# Tuning a nanobody against a Legionellales protein

The starting design is a nanobody that lays its CDR3 loop alongside a strand of its target, an endonuclease/exonuclease/phosphatase domain-containing protein from Legionellales.

Target: MQQDKRSISLITYNIHKGFGVGAIRFLLPKMRDAITSLNPDFVFLQEVQGEHIKRQKRINAWPASPQSEYIAENIWPHYVYAKNAVYQSGHHGNAILSKYAFERFENINLTHIRRASRGILHAQLKLDNVTIHLLCVHLGLFKAERNVQCNTLMQRIKDVVPQDEPLLMAGDFNDWRTIISKPLADYLNIEEAFVSIEGQHARSFPAIRPSLCIDRVYFRGMKVQEVACLQGKPWRMLSDHLPLYARFELK

Starting nanobody: QVQLVESGGGLVQAGGSLRLSCAASGFTPGALQVYWYRQAPGKEREWVAAIDPYGGHTRYADSVKGRFTISRDNAKNTVYLQMNSLKPEDTAVYYCNVLLEENPNWYESYWGQGTQVTVSA

Numbering runs sequentially along each chain, without an antibody scheme. All structures and binding outcomes here are predictions from modeled complexes, not measurements.

In CDR3, the binder's N105, Y107 and S109 pair backbone to backbone with the target's N107, F105 and E103, respectively. Nearby, the binder's Y35 and Y37 rest against target H78, and its R59 reaches the target loop spanning E73 to P77. Each candidate adds mutations to the parent sequence, the best design so far.

## D52N

One would expect the D52N variant to bind about as tightly as the parent sequence. In CDR2, D52 sits near the like-charged target E69, and neutral asparagine turns that repulsion into a hydrogen bond. Meanwhile, packing on target Y79 passes from binder Q33 to R59. The tidier chemistry brings no clear gain, so D52 stays.

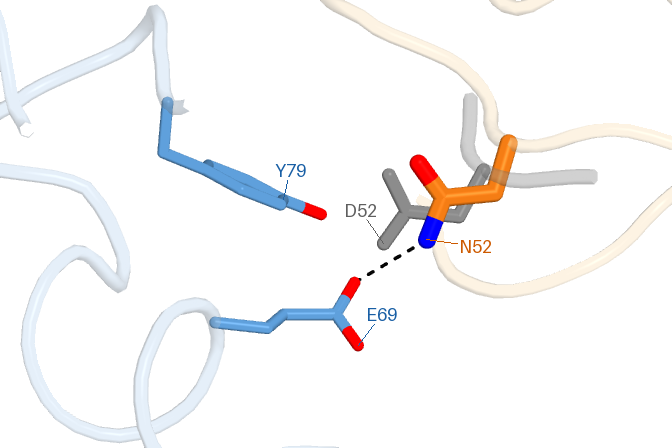
D52N near target E69 and Y79, with the old side chain in gray, the new one in orange and target residues in blue. These views use one predicted model apiece and draw its polar contacts as dashes; the text goes by what most predictions agree on, which may be fewer bonds.

## S109E

With S109E, the binder is expected to bind far less tightly. S109 lies against target E103, pairs with its backbone and hydrogen-bonds to the backbone of target F102. The variant has no reliable docked position, plausibly because glutamate is too long for this spot and brings negative charge up to E103.

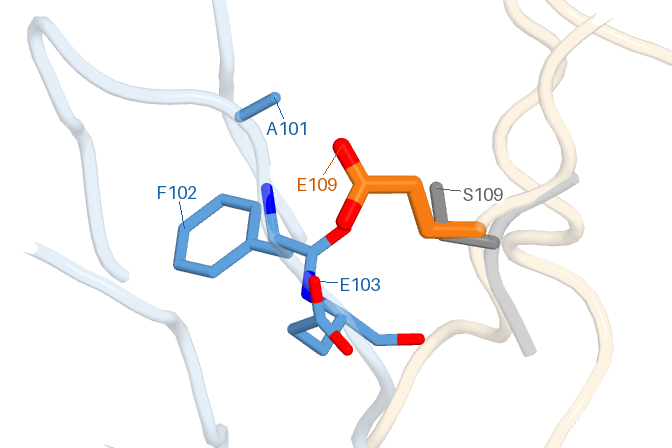
S109E laid onto the parent's pose, beside target A101, F102 and E103.

## N105H + Y107I + S109N

The binder bearing N105H + Y107I + S109N is predicted to engage the target much more weakly than the parent sequence. All these positions pair with the target strand, and the model can no longer place the nanobody with confidence. Backbone bonds can survive substitution, so side-chain fit may be the trouble, but no single mutation can be blamed.

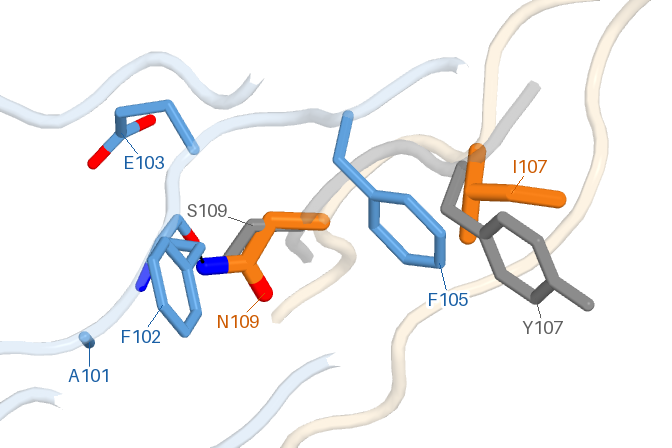
S109N and Y107I with target A101, F102, E103 and F105.

## W106Y

One would expect the W106Y variant to bind more tightly than the parent sequence. The CDR3 tryptophan lies across target R104 and E106. Tyrosine keeps that packing and adds a hydrogen bond to R104, suggesting that a smaller ring with a polar tip suits this charged surface. W106Y joins the parent sequence.

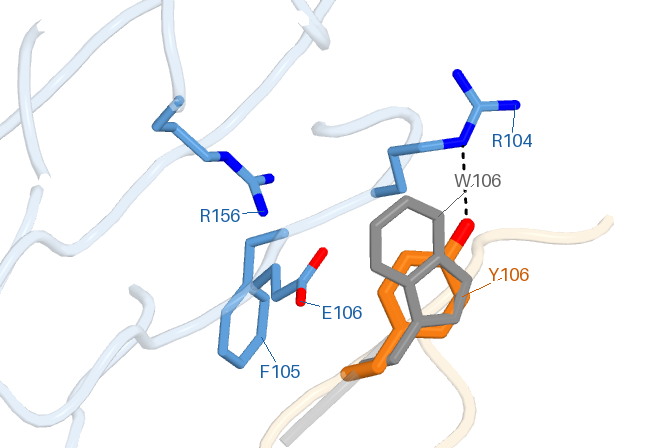
W106Y with target R104, F105, E106 and R156.

## R59L

With R59L, predicted binding is far weaker. In CDR2, R59 packs against target E73 and P77 and hydrogen-bonds to their backbones. Leucine, shorter and unable to form those bonds, only grazes E73. A new hydrogen bond from binder D62 to target N74 apparently cannot compensate.

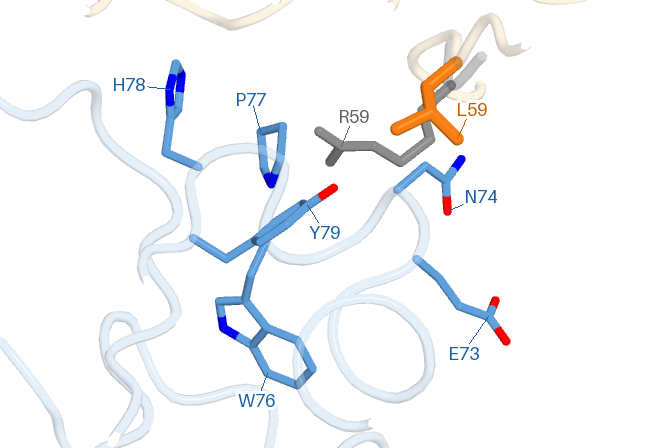
R59L beside target E73, N74 and W76 through Y79.

## Q33T + L99D + S109T

The binder bearing Q33T + L99D + S109T is predicted to hold the target far less tightly, and no dependable complex emerges. In the parent sequence, these positions rest on target Y79, F105 and E103, respectively. Aspartate is a poor partner for a phenyl ring, and branched threonine could crowd the paired strands, though neither effect is isolated here.

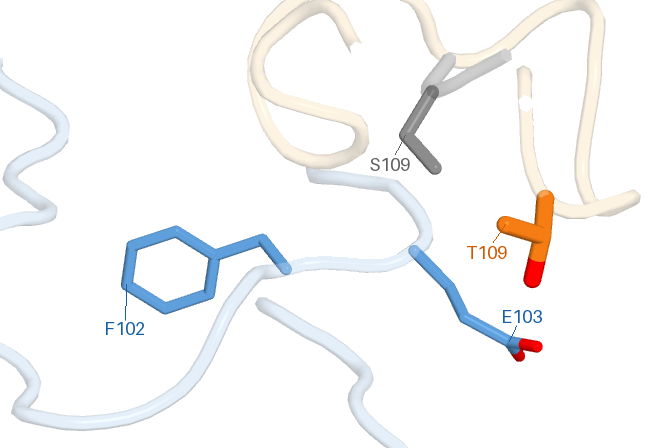
S109T overlaid on the parent's pose, next to target F102 and E103.

## R59Y

One would expect the R59Y variant to bind much more weakly than the parent sequence. Tyrosine packs on target E73 and N74 but loses arginine's backbone hydrogen bonds. Elsewhere, binder Y35 gains a bond to the backbone of target P77 and binder E44 meets target D128, while binder Y60 loses its backbone bond to target N74. As with leucine, packing seems a poor substitute for arginine's hydrogen bonds.

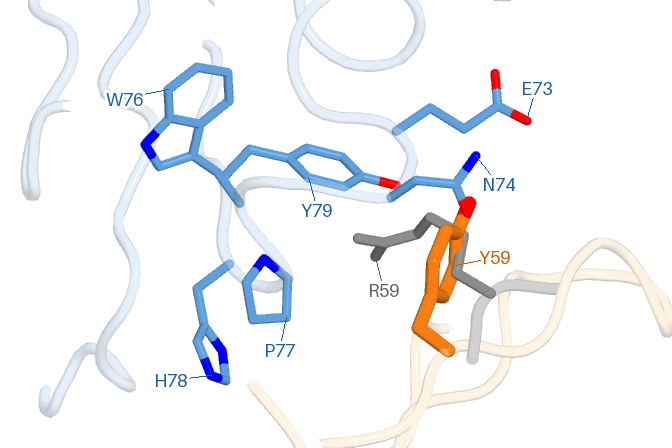
R59Y beside target E73, N74 and W76 through Y79.

## D52T + N97D + S109E

With D52T + N97D + S109E, the binder is expected to bind far less tightly, and its placement becomes uncertain. D52T removes the charge near target E69, while N97D adds one at a CDR3 position with no lasting target contact. S109E has the same effect alone, so it could account for the whole loss.

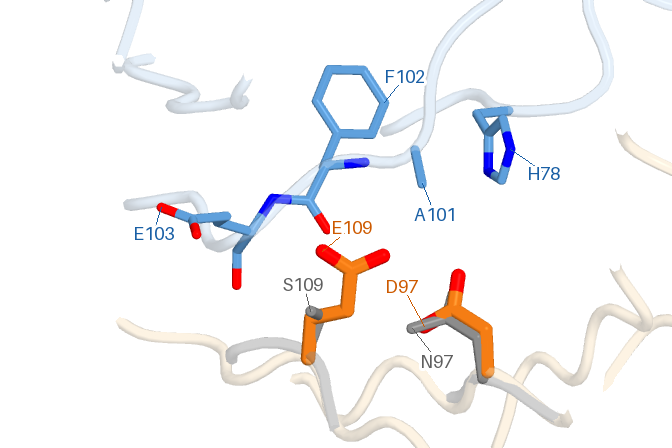
S109E and N97D laid onto the parent's pose, with target H78, A101, F102 and E103.

## D52E + L99S + Y107F

The binder bearing D52E + L99S + Y107F is predicted to engage the target far more weakly, with no convincing pose. Glutamate keeps a negative charge near target E69, serine gives up leucine's greasy bulk against target F105, and phenylalanine drops the hydroxyl from another F105 neighbor. Lost packing is a plausible cause, but the effects cannot be separated.

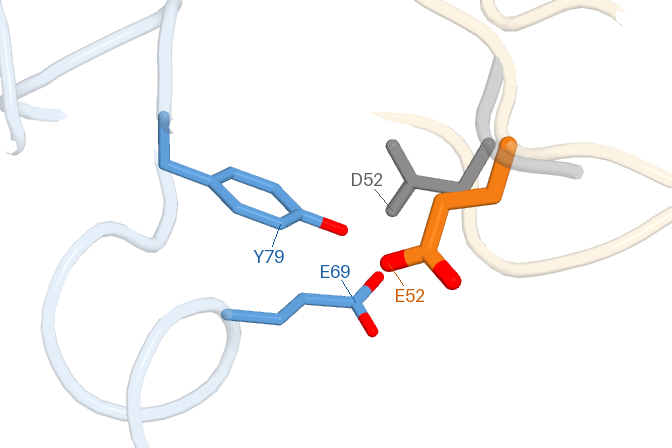
D52E overlaid on the parent's pose, near target E69 and Y79.

## Y35F + R59M + Y106A

One would expect the Y35F + R59M + Y106A variant to bind far more weakly than the parent sequence. These mutations remove groups that hydrogen-bond to target H78, the E73 and P77 backbones, and R104, respectively, and alanine also sacrifices a ring. The model finds no trustworthy arrangement, perhaps because several anchors go at once.

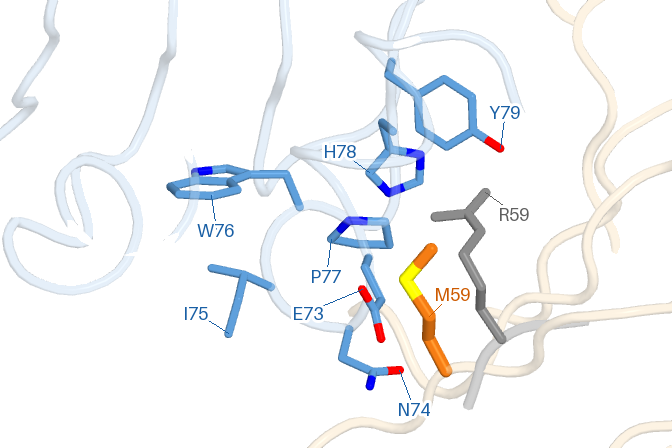
R59M beside the target stretch from E73 to Y79.

## L99Y + Y107E + E108S

With L99Y + Y107E + E108S, expected binding falls sharply and the docking is unreliable. Binder L99 and Y107 both pack on target F105, which now faces a bulky ring and a charged group. Serine also cannot keep binder E108's salt bridge to target R104. Any of these changes could contribute.

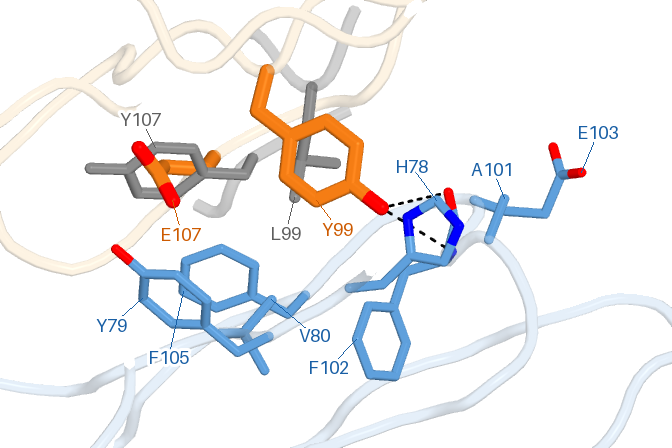
L99Y and Y107E with target H78 through V80, A101 through E103, and F105.

## H57Y + Y106H + Y107N

The binder bearing H57Y + Y106H + Y107N is predicted to bind less tightly than the parent sequence. In CDR2, Y57 trades histidine's hydrogen bond to target E69 for one to the target A64 backbone, and packs on target S65, P66 and E69. Binder H106 bonds to target E106 but loses target R104, a possible source of the decline.

Binder N107 retains both backbone pairing and packing with target F105, so the pose can survive without tyrosine here. Binder R59 also gains a bond to the target W76 backbone, and binder E44 escapes the like charge of target D128, without restoring predicted binding.

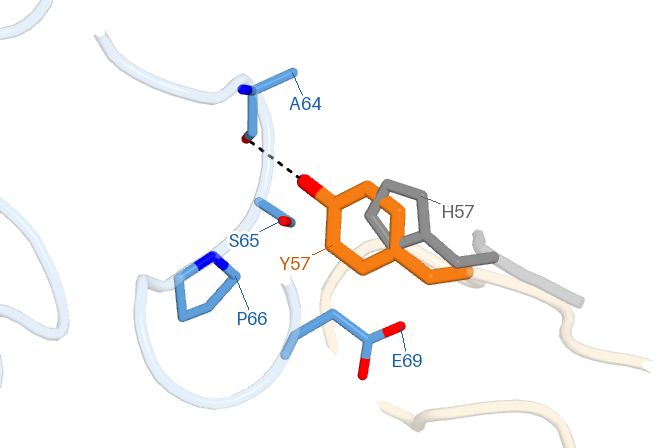
H57Y with target A64, S65, P66 and E69.

## Y35D + Y107N + S109I

One would expect the Y35D + Y107N + S109I variant to bind far more weakly, and the model settles on no credible complex. Since the pose survives Y107N in the previous candidate, suspicion falls on the other mutations. Aspartate removes the ring against target H78, and isoleucine adds bulk beside target E103.

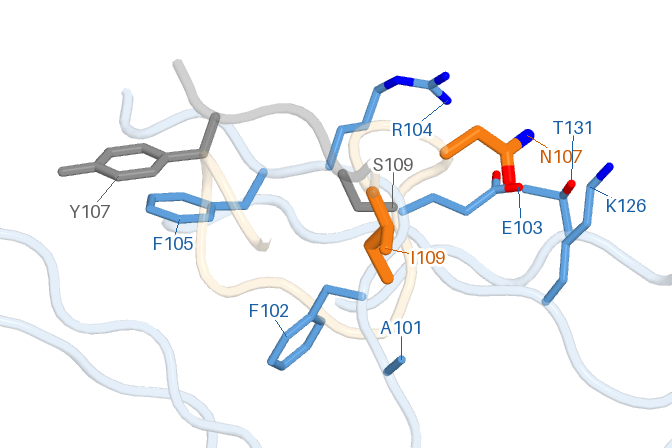
Y107N and S109I laid onto the parent's pose, with target A101 through F105, K126 and T131.

## Y35E

With Y35E, the binder is expected to bind much less tightly. In CDR1, Y35 both packs on target H78 and hydrogen-bonds to it. Glutamate could in principle bond to histidine, yet the nanobody loses its well-defined position. This patch probably needs the ring's broad surface, or tolerates negative charge poorly.

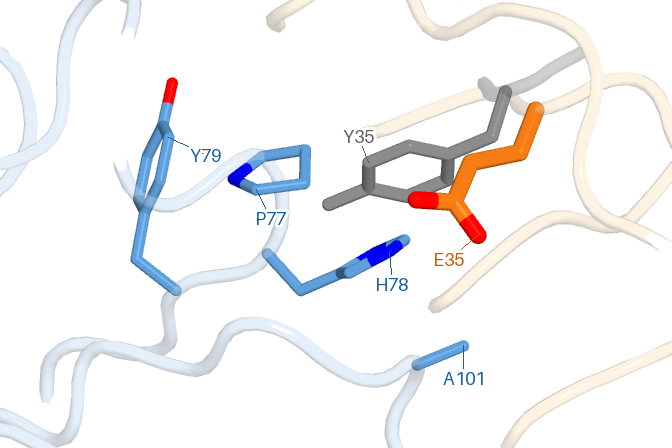
Y35E with target P77, H78, Y79 and A101.

## L99M + N103R + S109A

The binder bearing L99M + N103R + S109A is predicted to engage the target more tightly than the parent sequence. Flexible methionine extends leucine's packing on target F105 to target F102 and R104. Binder position 103, previously without a stable contact, now forms a salt bridge to target E106.

Binder A109 loses serine's bond to the target F102 backbone but still pairs with and packs on target E103. Small size may therefore matter more here than the hydroxyl. The credit belongs to the set, and all three mutations are carried forward.

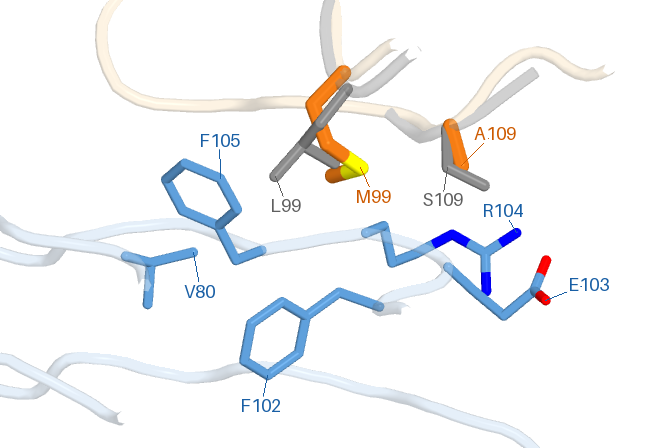
L99M and S109A with target V80 and F102 through F105.

## The resulting design

The best design overall carries L99M + N103R + W106Y + S109A. It is predicted to bind far more tightly than the start, although its modeled interface is only moderately certain. In this complex, binder Y106 still packs on target R104 and E106, but its earlier hydrogen bond is absent.

Final nanobody: QVQLVESGGGLVQAGGSLRLSCAASGFTPGALQVYWYRQAPGKEREWVAAIDPYGGHTRYADSVKGRFTISRDNAKNTVYLQMNSLKPEDTAVYYCNVMLEERPNYYEAYWGQGTQVTVSA

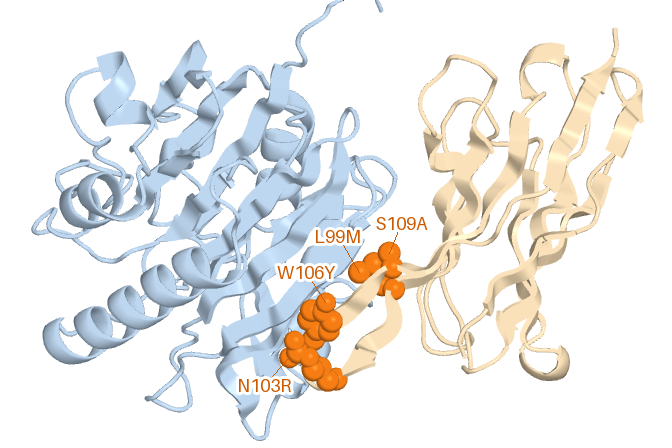
The whole final complex, with the target in pale blue, the binder in pale orange and side chains that differ from the start as orange spheres.

## What this target wants

The predictions favor a CDR3 that pairs with the target strand through binder positions 105, 107 and 109. Position 109 appears to need a small side chain, serine or alanine. Around it, the favored combination has hydrophobic M99 against target F105, Y106 across target R104 and E106, and opposite charges matched: binder R103 with target E106, and binder E108 with target R104.

Outside CDR3, the models favor keeping binder Y35 and Y37 against target H78, and R59 bonded to the backbone of the target's E73 to P77 loop. Neutralizing binder D52 offers no clear predicted gain.

The mutations most clearly disfavored are glutamate at binder position 35 or 109, and leucine or tyrosine at 59. Other large or branched residues at 109, and small polar or acidic ones at 99, also look risky, though that evidence comes only from combined mutations.